Our target is pyruvate kinase from Clostridium, or possibly one domain of it: MNNFTIDRIEGEYAVLETELGDFINIKKDLIDGKFNEGDILVKKGDRFKVDDVLTKNRREYIKNMMKGMWE

We start from this nanobody: QLQLVESGGGLVQPGGSLRLSCEASGFISGISVDGWYRQAPGKQRELVAFILSDDDADYADSVKGRFTISRDNAKNTVYLQMNSLRPEDTAIYYCAKMIISFGSGYPSLKAYWGKGTPVTVSS

This is the structural model for those sequences.
Amino acid sequence: MNNFTIDRIEGEYAVLETELGDFINIKKDLIDGKFNEGDILVKKGDRFKVDDVLTKNRREYIKNMMKGMWE
Amino acid sequence: QLQLVESGGGLVQPGGSLRLSCEASGFISGISVDGWYRQAPGKQRELVAFILSDDDADYADSVKGRFTISRDNAKNTVYLQMNSLRPEDTAIYYCAKMIISFGSGYPSLKAYWGKGTPVTVSS
Repeated sequence: MNNFTIDRIEGEYAVLETELGDFINIKKDLIDGKFNEGDILVKKGDRFKVDDVLTKNRREYIKNMMKGMWE
Repeated sequence: QLQLVESGGGLVQPGGSLRLSCEASGFISGISVDGWYRQAPGKQRELVAFILSDDDADYADSVKGRFTISRDNAKNTVYLQMNSLRPEDTAIYYCAKMIISFGSGYPSLKAYWGKGTPVTVSS
């Protein structure tokens, strides 16, 4: 299981939701590049990187859910 | 427990502007999506705009180019700037916050709604 969702940023830490629904904290400096809450990270060794394809697909899923939920 | 309070509604002439605010109090874990909805008398509630955590936003076709959703994280406040208002924009405007979790492969979601702020566009 290598996918993590950024739940929130608390100071120097990113709080990640695991694929099992648990939460872990990592230092933000372990994340390569720009990131936001809701981004999907993949773990590569001891570092993390935003997976742009998974993150984009997640955003489209959320947008569709918002539009469909209130019709 | 999360609570949302709208403000900024009122009476305005056609072509005028209003800025709605939605202040959140309390805390809850999860990815949030903030949105504005409106409901005119006798009509169904409709989506107006929403904004994701990376400030990516989307709008109903009827308001594109006239309304702008934005967020001030320091104030826990979401705004709806409404310009070039028309009589058909008359409605009660509600803010909403959707808290979404993606654990276990399927998203779970809980919606929080404000009580609404009335907007009337009339001569």

Every structure and binding effect you meet here is a computational prediction, not a measurement.

The first mutant is S101→R, and relative to the starting design, predicted binding improves. This serine, in the binder's CDR3 loop, hydrogen-bonds to E17 on a target strand. Arginine makes that a salt bridge, and also reaches the target's G21 backbone and F23 ring. Its charge and length probably both help, outweighing a backbone bond lost by binder G103. We keep it as the parent, the best design so far, on which we build.

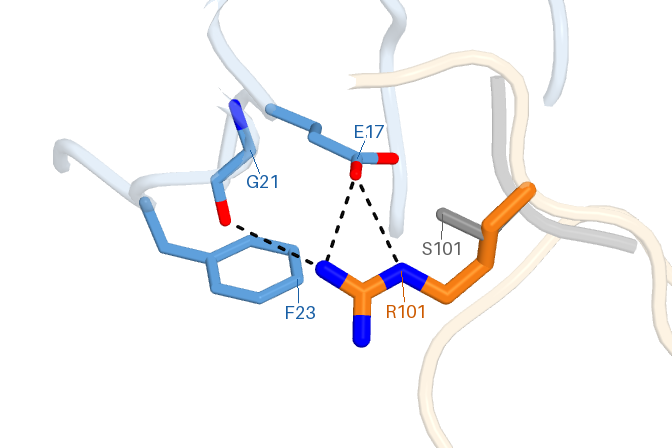
S101→R beside target E17, G21 and F23, with the old side chain gray, the new one orange and target residues blue. In every panel, a dashed line is a polar contact in that particular model; some don't hold up in repeat predictions, and the text doesn't count them.

With S104→G, the parent is predicted to be outperformed. This CDR3 residue keeps its backbone hydrogen bond to target E19 and gives up a bond to the backbone of target L20. The contacts don't explain the gain, though glycine may let the loop turn more comfortably. We carry it forward.

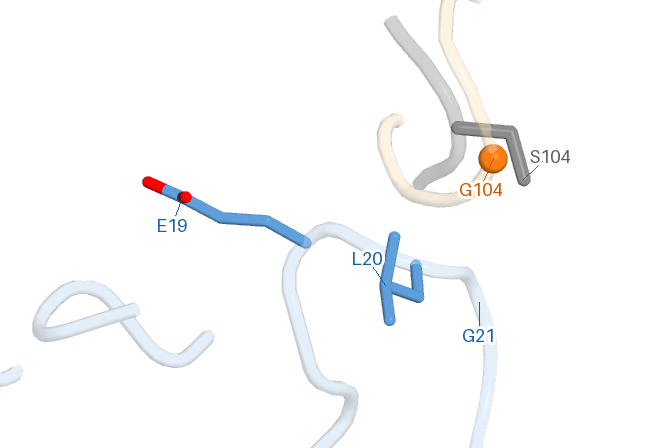
S104→G beside target E19, L20 and G21.

For S29→A + M98→T + R101→M, the computed call is worse. In CDR1, alanine loses serine's hydrogen bond to target R8. In CDR3, threonine touches target M66 instead of M69, and methionine lies against target E17 and F23 without the salt bridge. That lost charge is a reasonable suspect, but we can't separate the three changes.

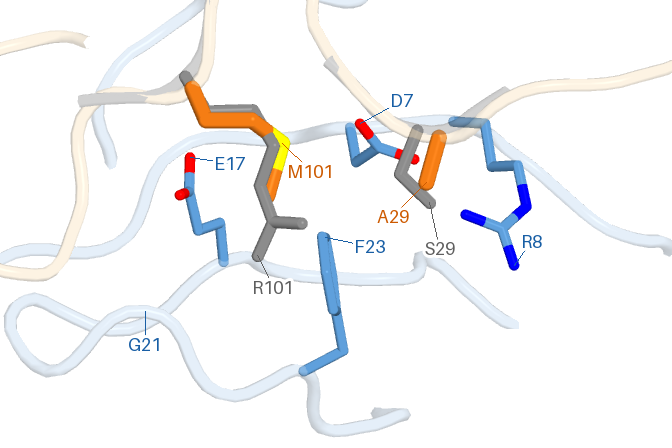
R101→M and S29→A with target D7, R8, E17, G21 and F23.

Once I31→N + I99→D + R101→S goes in, the nanobody is expected to bind far more loosely. Asparagine in CDR1 trades contact with target T5 and I62 for a backbone bond to target D7. Position 101 falls back to a simple hydrogen bond, while 99 has no steady partner before or after. Binder S29 and G30 also let go, so the damage seems spread over two loops.

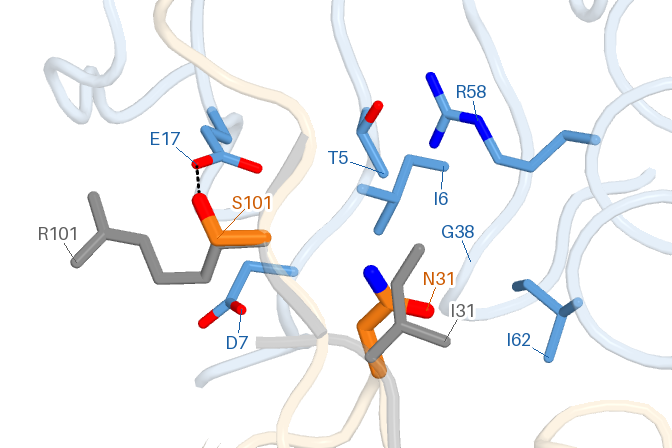
I31→N and R101→S with target residues including T5, D7, E17 and I62.

The likely effect of S29→I + I100→H + G104→F is weaker predicted binding. Position 29 loses its bond to target R8, and 104 its backbone bond to target E19. Histidine keeps isoleucine's neighbours, I62 and M65 on the target helix, but offers those greasy residues a more polar ring. Any of these could contribute.

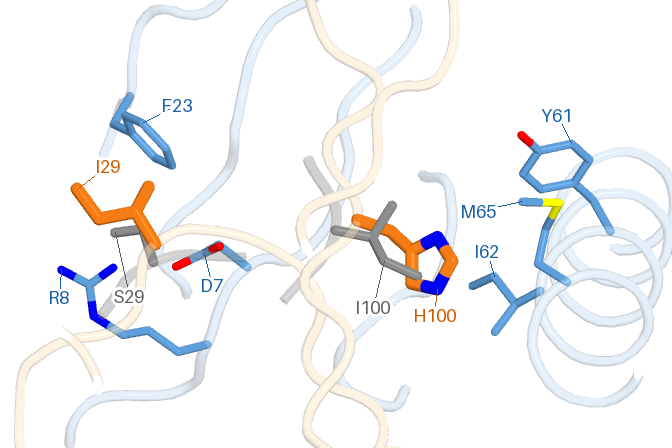
I100→H and S29→I with target residues including R8, F23, I62 and M65.

Now take G104→Y: relative to the parent, modelled binding deteriorates. The backbone bond to target E19 survives and the ring even gains contact with target L20, so contacts alone don't tell us why. Since glycine beats both serine and tyrosine, I'd infer that this stretch of loop prefers no side chain.

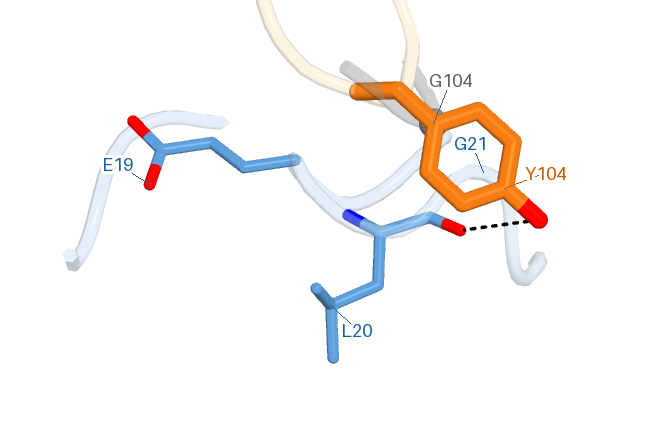
G104→Y beside target E19, L20 and G21.

If we make S29→Y + R101→D + G103→P, the parent remains by far the better predicted binder. Aspartate puts a negative charge next to target E17, where arginine offered a positive one. Tyrosine touches target R8 without the hydrogen bond, proline restricts the CDR3 backbone, and binder F102 comes away from target Y61 and I62. Repulsion is plausibly just part of the story.

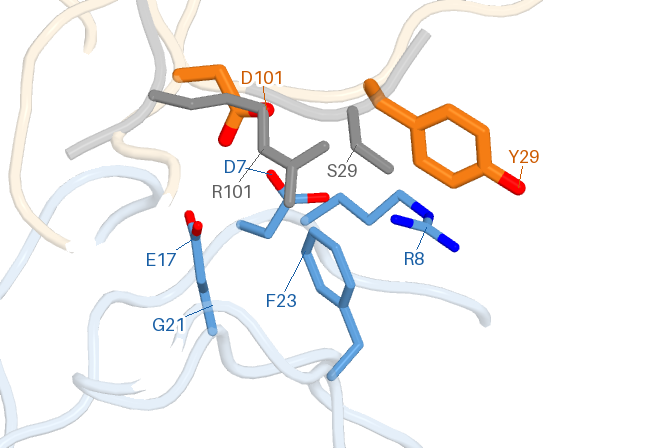
S29→Y and R101→D with target D7, R8, E17, G21 and F23.

For I100→Y, the prediction comes back better. Tyrosine keeps the contacts with target I62 and M65 and extends to M66. A broad ring probably covers this hydrophobic helix face more fully, enough to offset contacts lost by binder S53 and L109. This mutant becomes the parent.

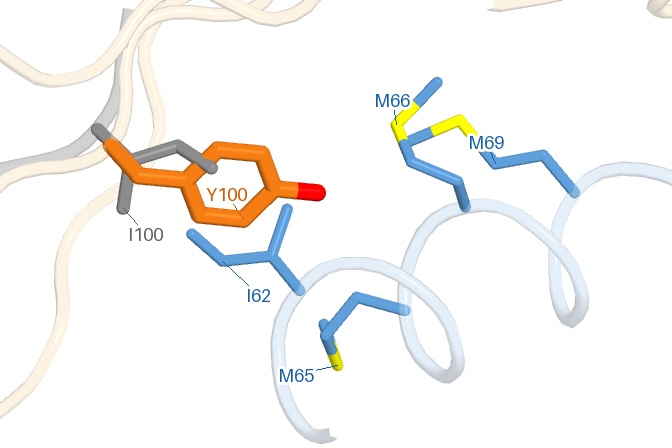
I100→Y beside target I62, M65, M66 and M69.

With S29→P in place, the nanobody is expected to bind as before. In this parent, serine hydrogen-bonds to target D7 and rests against target F23. Proline keeps only the ring contact, suggesting that the bond is dispensable. We stay with the parent.

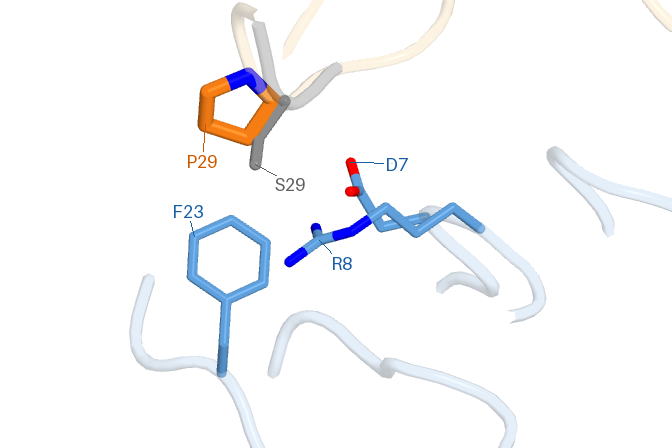
S29→P beside target D7, R8 and F23.

L109→M leaves predicted binding neither stronger nor weaker. Both side chains merely graze target M69, so this CDR3 swap probably has little to act on. Again the parent stands.

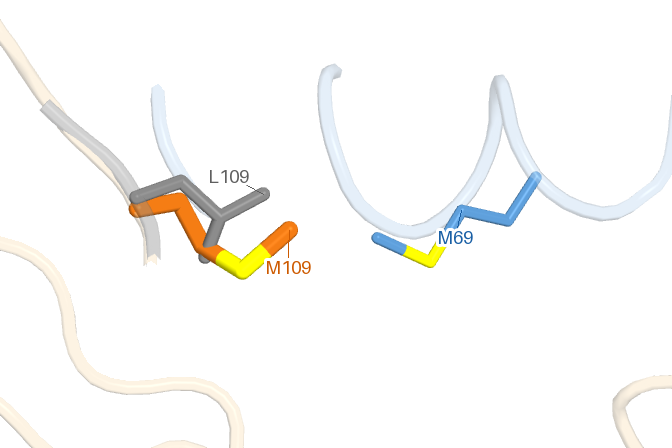
L109→M beside target M69.

Next comes P107→L, and predicted binding deteriorates sharply. Leucine keeps proline's contact with target Y61 and adds M65, which sounds attractive. But over in CDR1, S29 loses target D7 and F23, and I31 loses target I62. Perhaps proline's rigidity holds CDR3 in a shape that lets both loops settle.

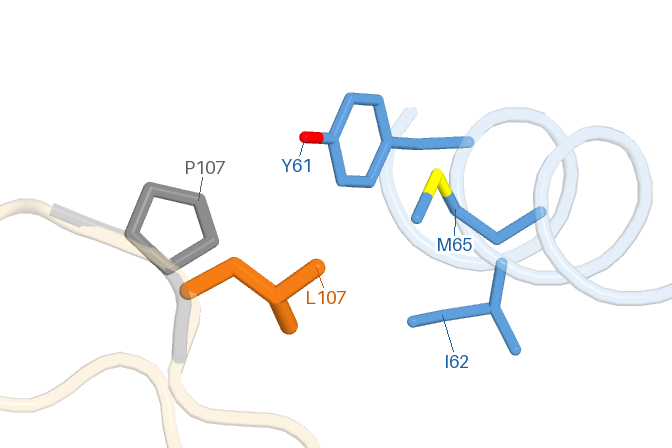
P107→L beside target Y61, I62 and M65.

If we make S53→G, the parent is predicted to be matched. This CDR2 serine only brushes target E37, and glycine has no steady partner. Other contacts shuffle with no apparent net effect, and we leave the change behind.

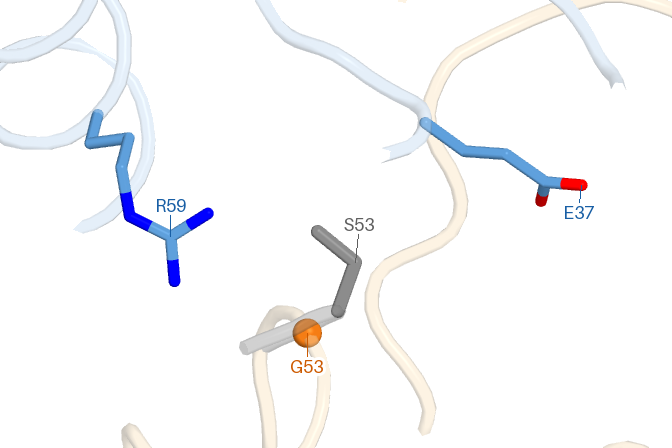
S53→G with target E37 and R59.

For M98→I, the computed verdict is worse. The binder's methionine spans target M66 and M69, whereas isoleucine reaches only M66. Both are hydrophobic, so the difference is probably shape: a long, flexible chain seems to fit better than a short, branched one.

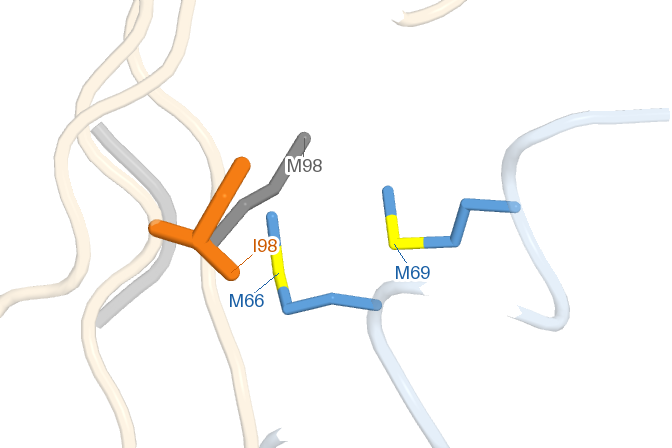
M98→I beside target M66 and M69.

Put in G105→K, and the nanobody is predicted to hold on about as before. Glycine at this CDR3 position skims target E19, but lysine forms no lasting salt bridge, and binder P107 slips off target Y61. A nearby opposite charge doesn't guarantee a pairing. We keep the parent.

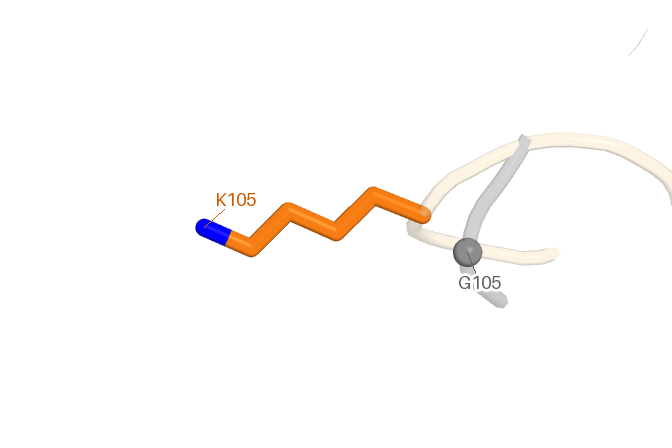
G105→K, with no target residue close enough to be drawn.

The expected effect of S29→P + D56→W + L109→M is stronger binding. In CDR2, tryptophan replaces a salt bridge to target K63 with contact along both K63 and K67, whose long carbon chains can suit an aromatic ring. Proline still meets target F23, and methionine hardly reaches target M69. Those two changes are each neutral alone, but tryptophan is never tested by itself, so the credit stays with the trio. All three go forward.

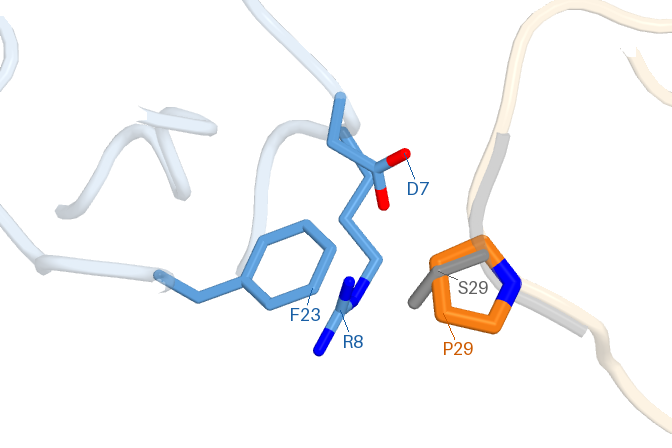
S29→P with target D7, R8 and F23 alongside.

Now D54→Q: against this new parent, modelled binding deteriorates. The CDR2 aspartate forms a salt bridge with R59 on the target helix, and neutral glutamine finds no steady partner. Framework residue L47 also loses its hold on target M69 and its backbone bond to target W70. This charge pair appears to matter.

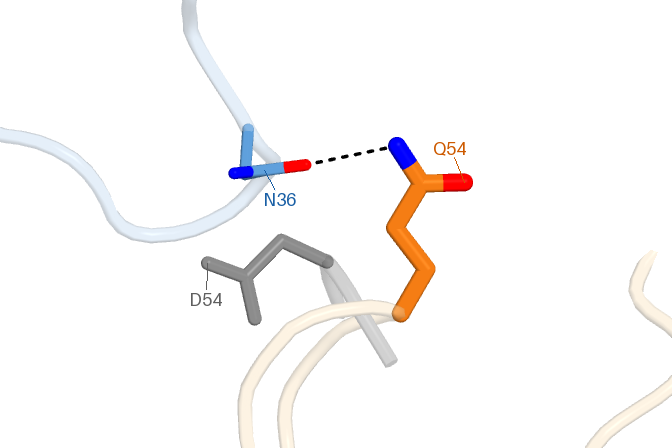
D54→Q near target N36, with the old binder laid onto the new pose.

If we make G103→Y, the parent is predicted to remain the better binder. Glycine lies lightly along target residues 17 to 21, while tyrosine makes no lasting contact. Binder F102 cedes target R58 and Y61 to binder Y100, which leaves target M66. The loop seems to rearrange around the added bulk.

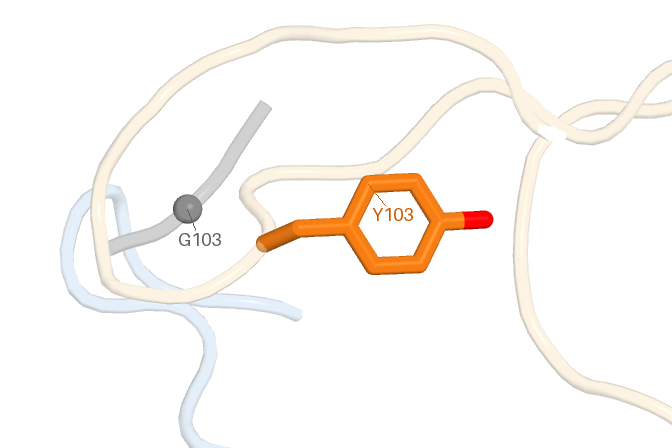
G103→Y, with the old binder laid onto the new pose and no target residue close enough to be drawn.

For R101→Y, the predicted call is worse. Tyrosine only skims target E17 and F23, losing both the salt bridge and the bond to the target's G21 backbone. New backbone bonds from binder F102 and G103 to E17 apparently don't compensate, which again argues for a long, positive side chain here.

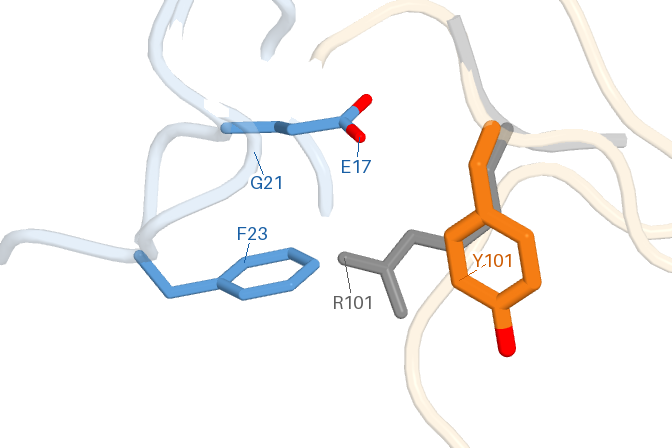
R101→Y beside target E17, G21 and F23.

Once V33→W goes in, the nanobody is expected to bind much more loosely. This CDR1 valine sits against target M66. Tryptophan reaches target I62 too, but binder I31 loses that same partner, and binder L47 loses target M69 and its backbone bond to W70. The large ring probably crowds an already filled space.

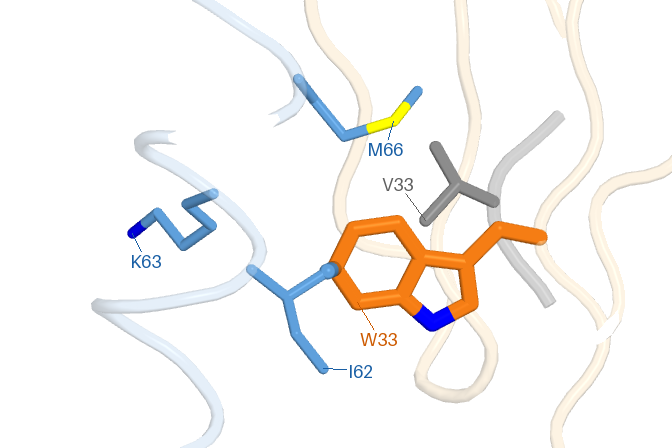
V33→W beside target I62, K63 and M66.

So our best design is S29→P + D56→W + I100→Y + S101→R + S104→G + L109→M, with a confidently modelled interface and far better predicted binding than the start. Here is its sequence: QLQLVESGGGLVQPGGSLRLSCEASGFIPGISVDGWYRQAPGKQRELVAFILSDDWADYADSVKGRFTISRDNAKNTVYLQMNSLRPEDTAIYYCAKMIYRFGGGYPSMKAYWGKGTPVTVSS

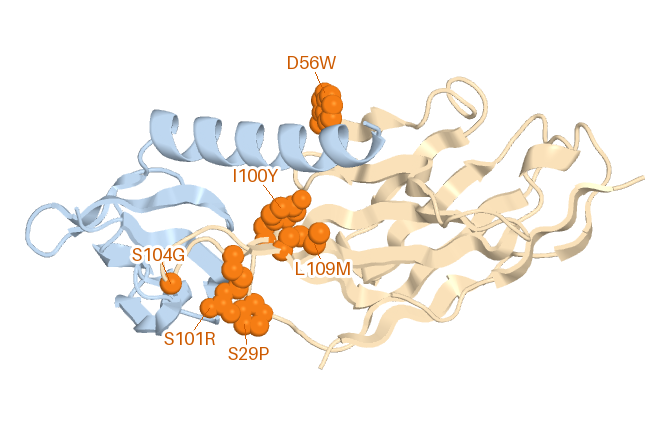
The whole final complex, with the target pale blue, the binder pale orange and side chains that differ from the start as orange spheres.

What does this target want from a binder? Along its strands, the predictions favor a long, positive side chain at binder position 101, where arginine engages target E17, G21 and F23 together. Along its helix, they favor hydrophobic cover that fits: an aromatic ring at binder position 100, flexible methionine at 98 and small valine at 33, with I31 and F102 alongside. They also favor an acid at binder position 54, facing target R59. Tryptophan at 56 lies against the target's lysines, though its support comes only from a combined mutant.

The predictions seem to care just as much about the shape of CDR3, favoring glycine at 103 and 104 and proline at 107, while binder positions 29, 53, 105 and 109 tolerate the single changes tried. They advise against removing or reversing the charge at 101, neutralizing 54, or forcing bulk into 33, 103 or 104. A side chain that gains a contact of its own can still cost the rest of the interface more.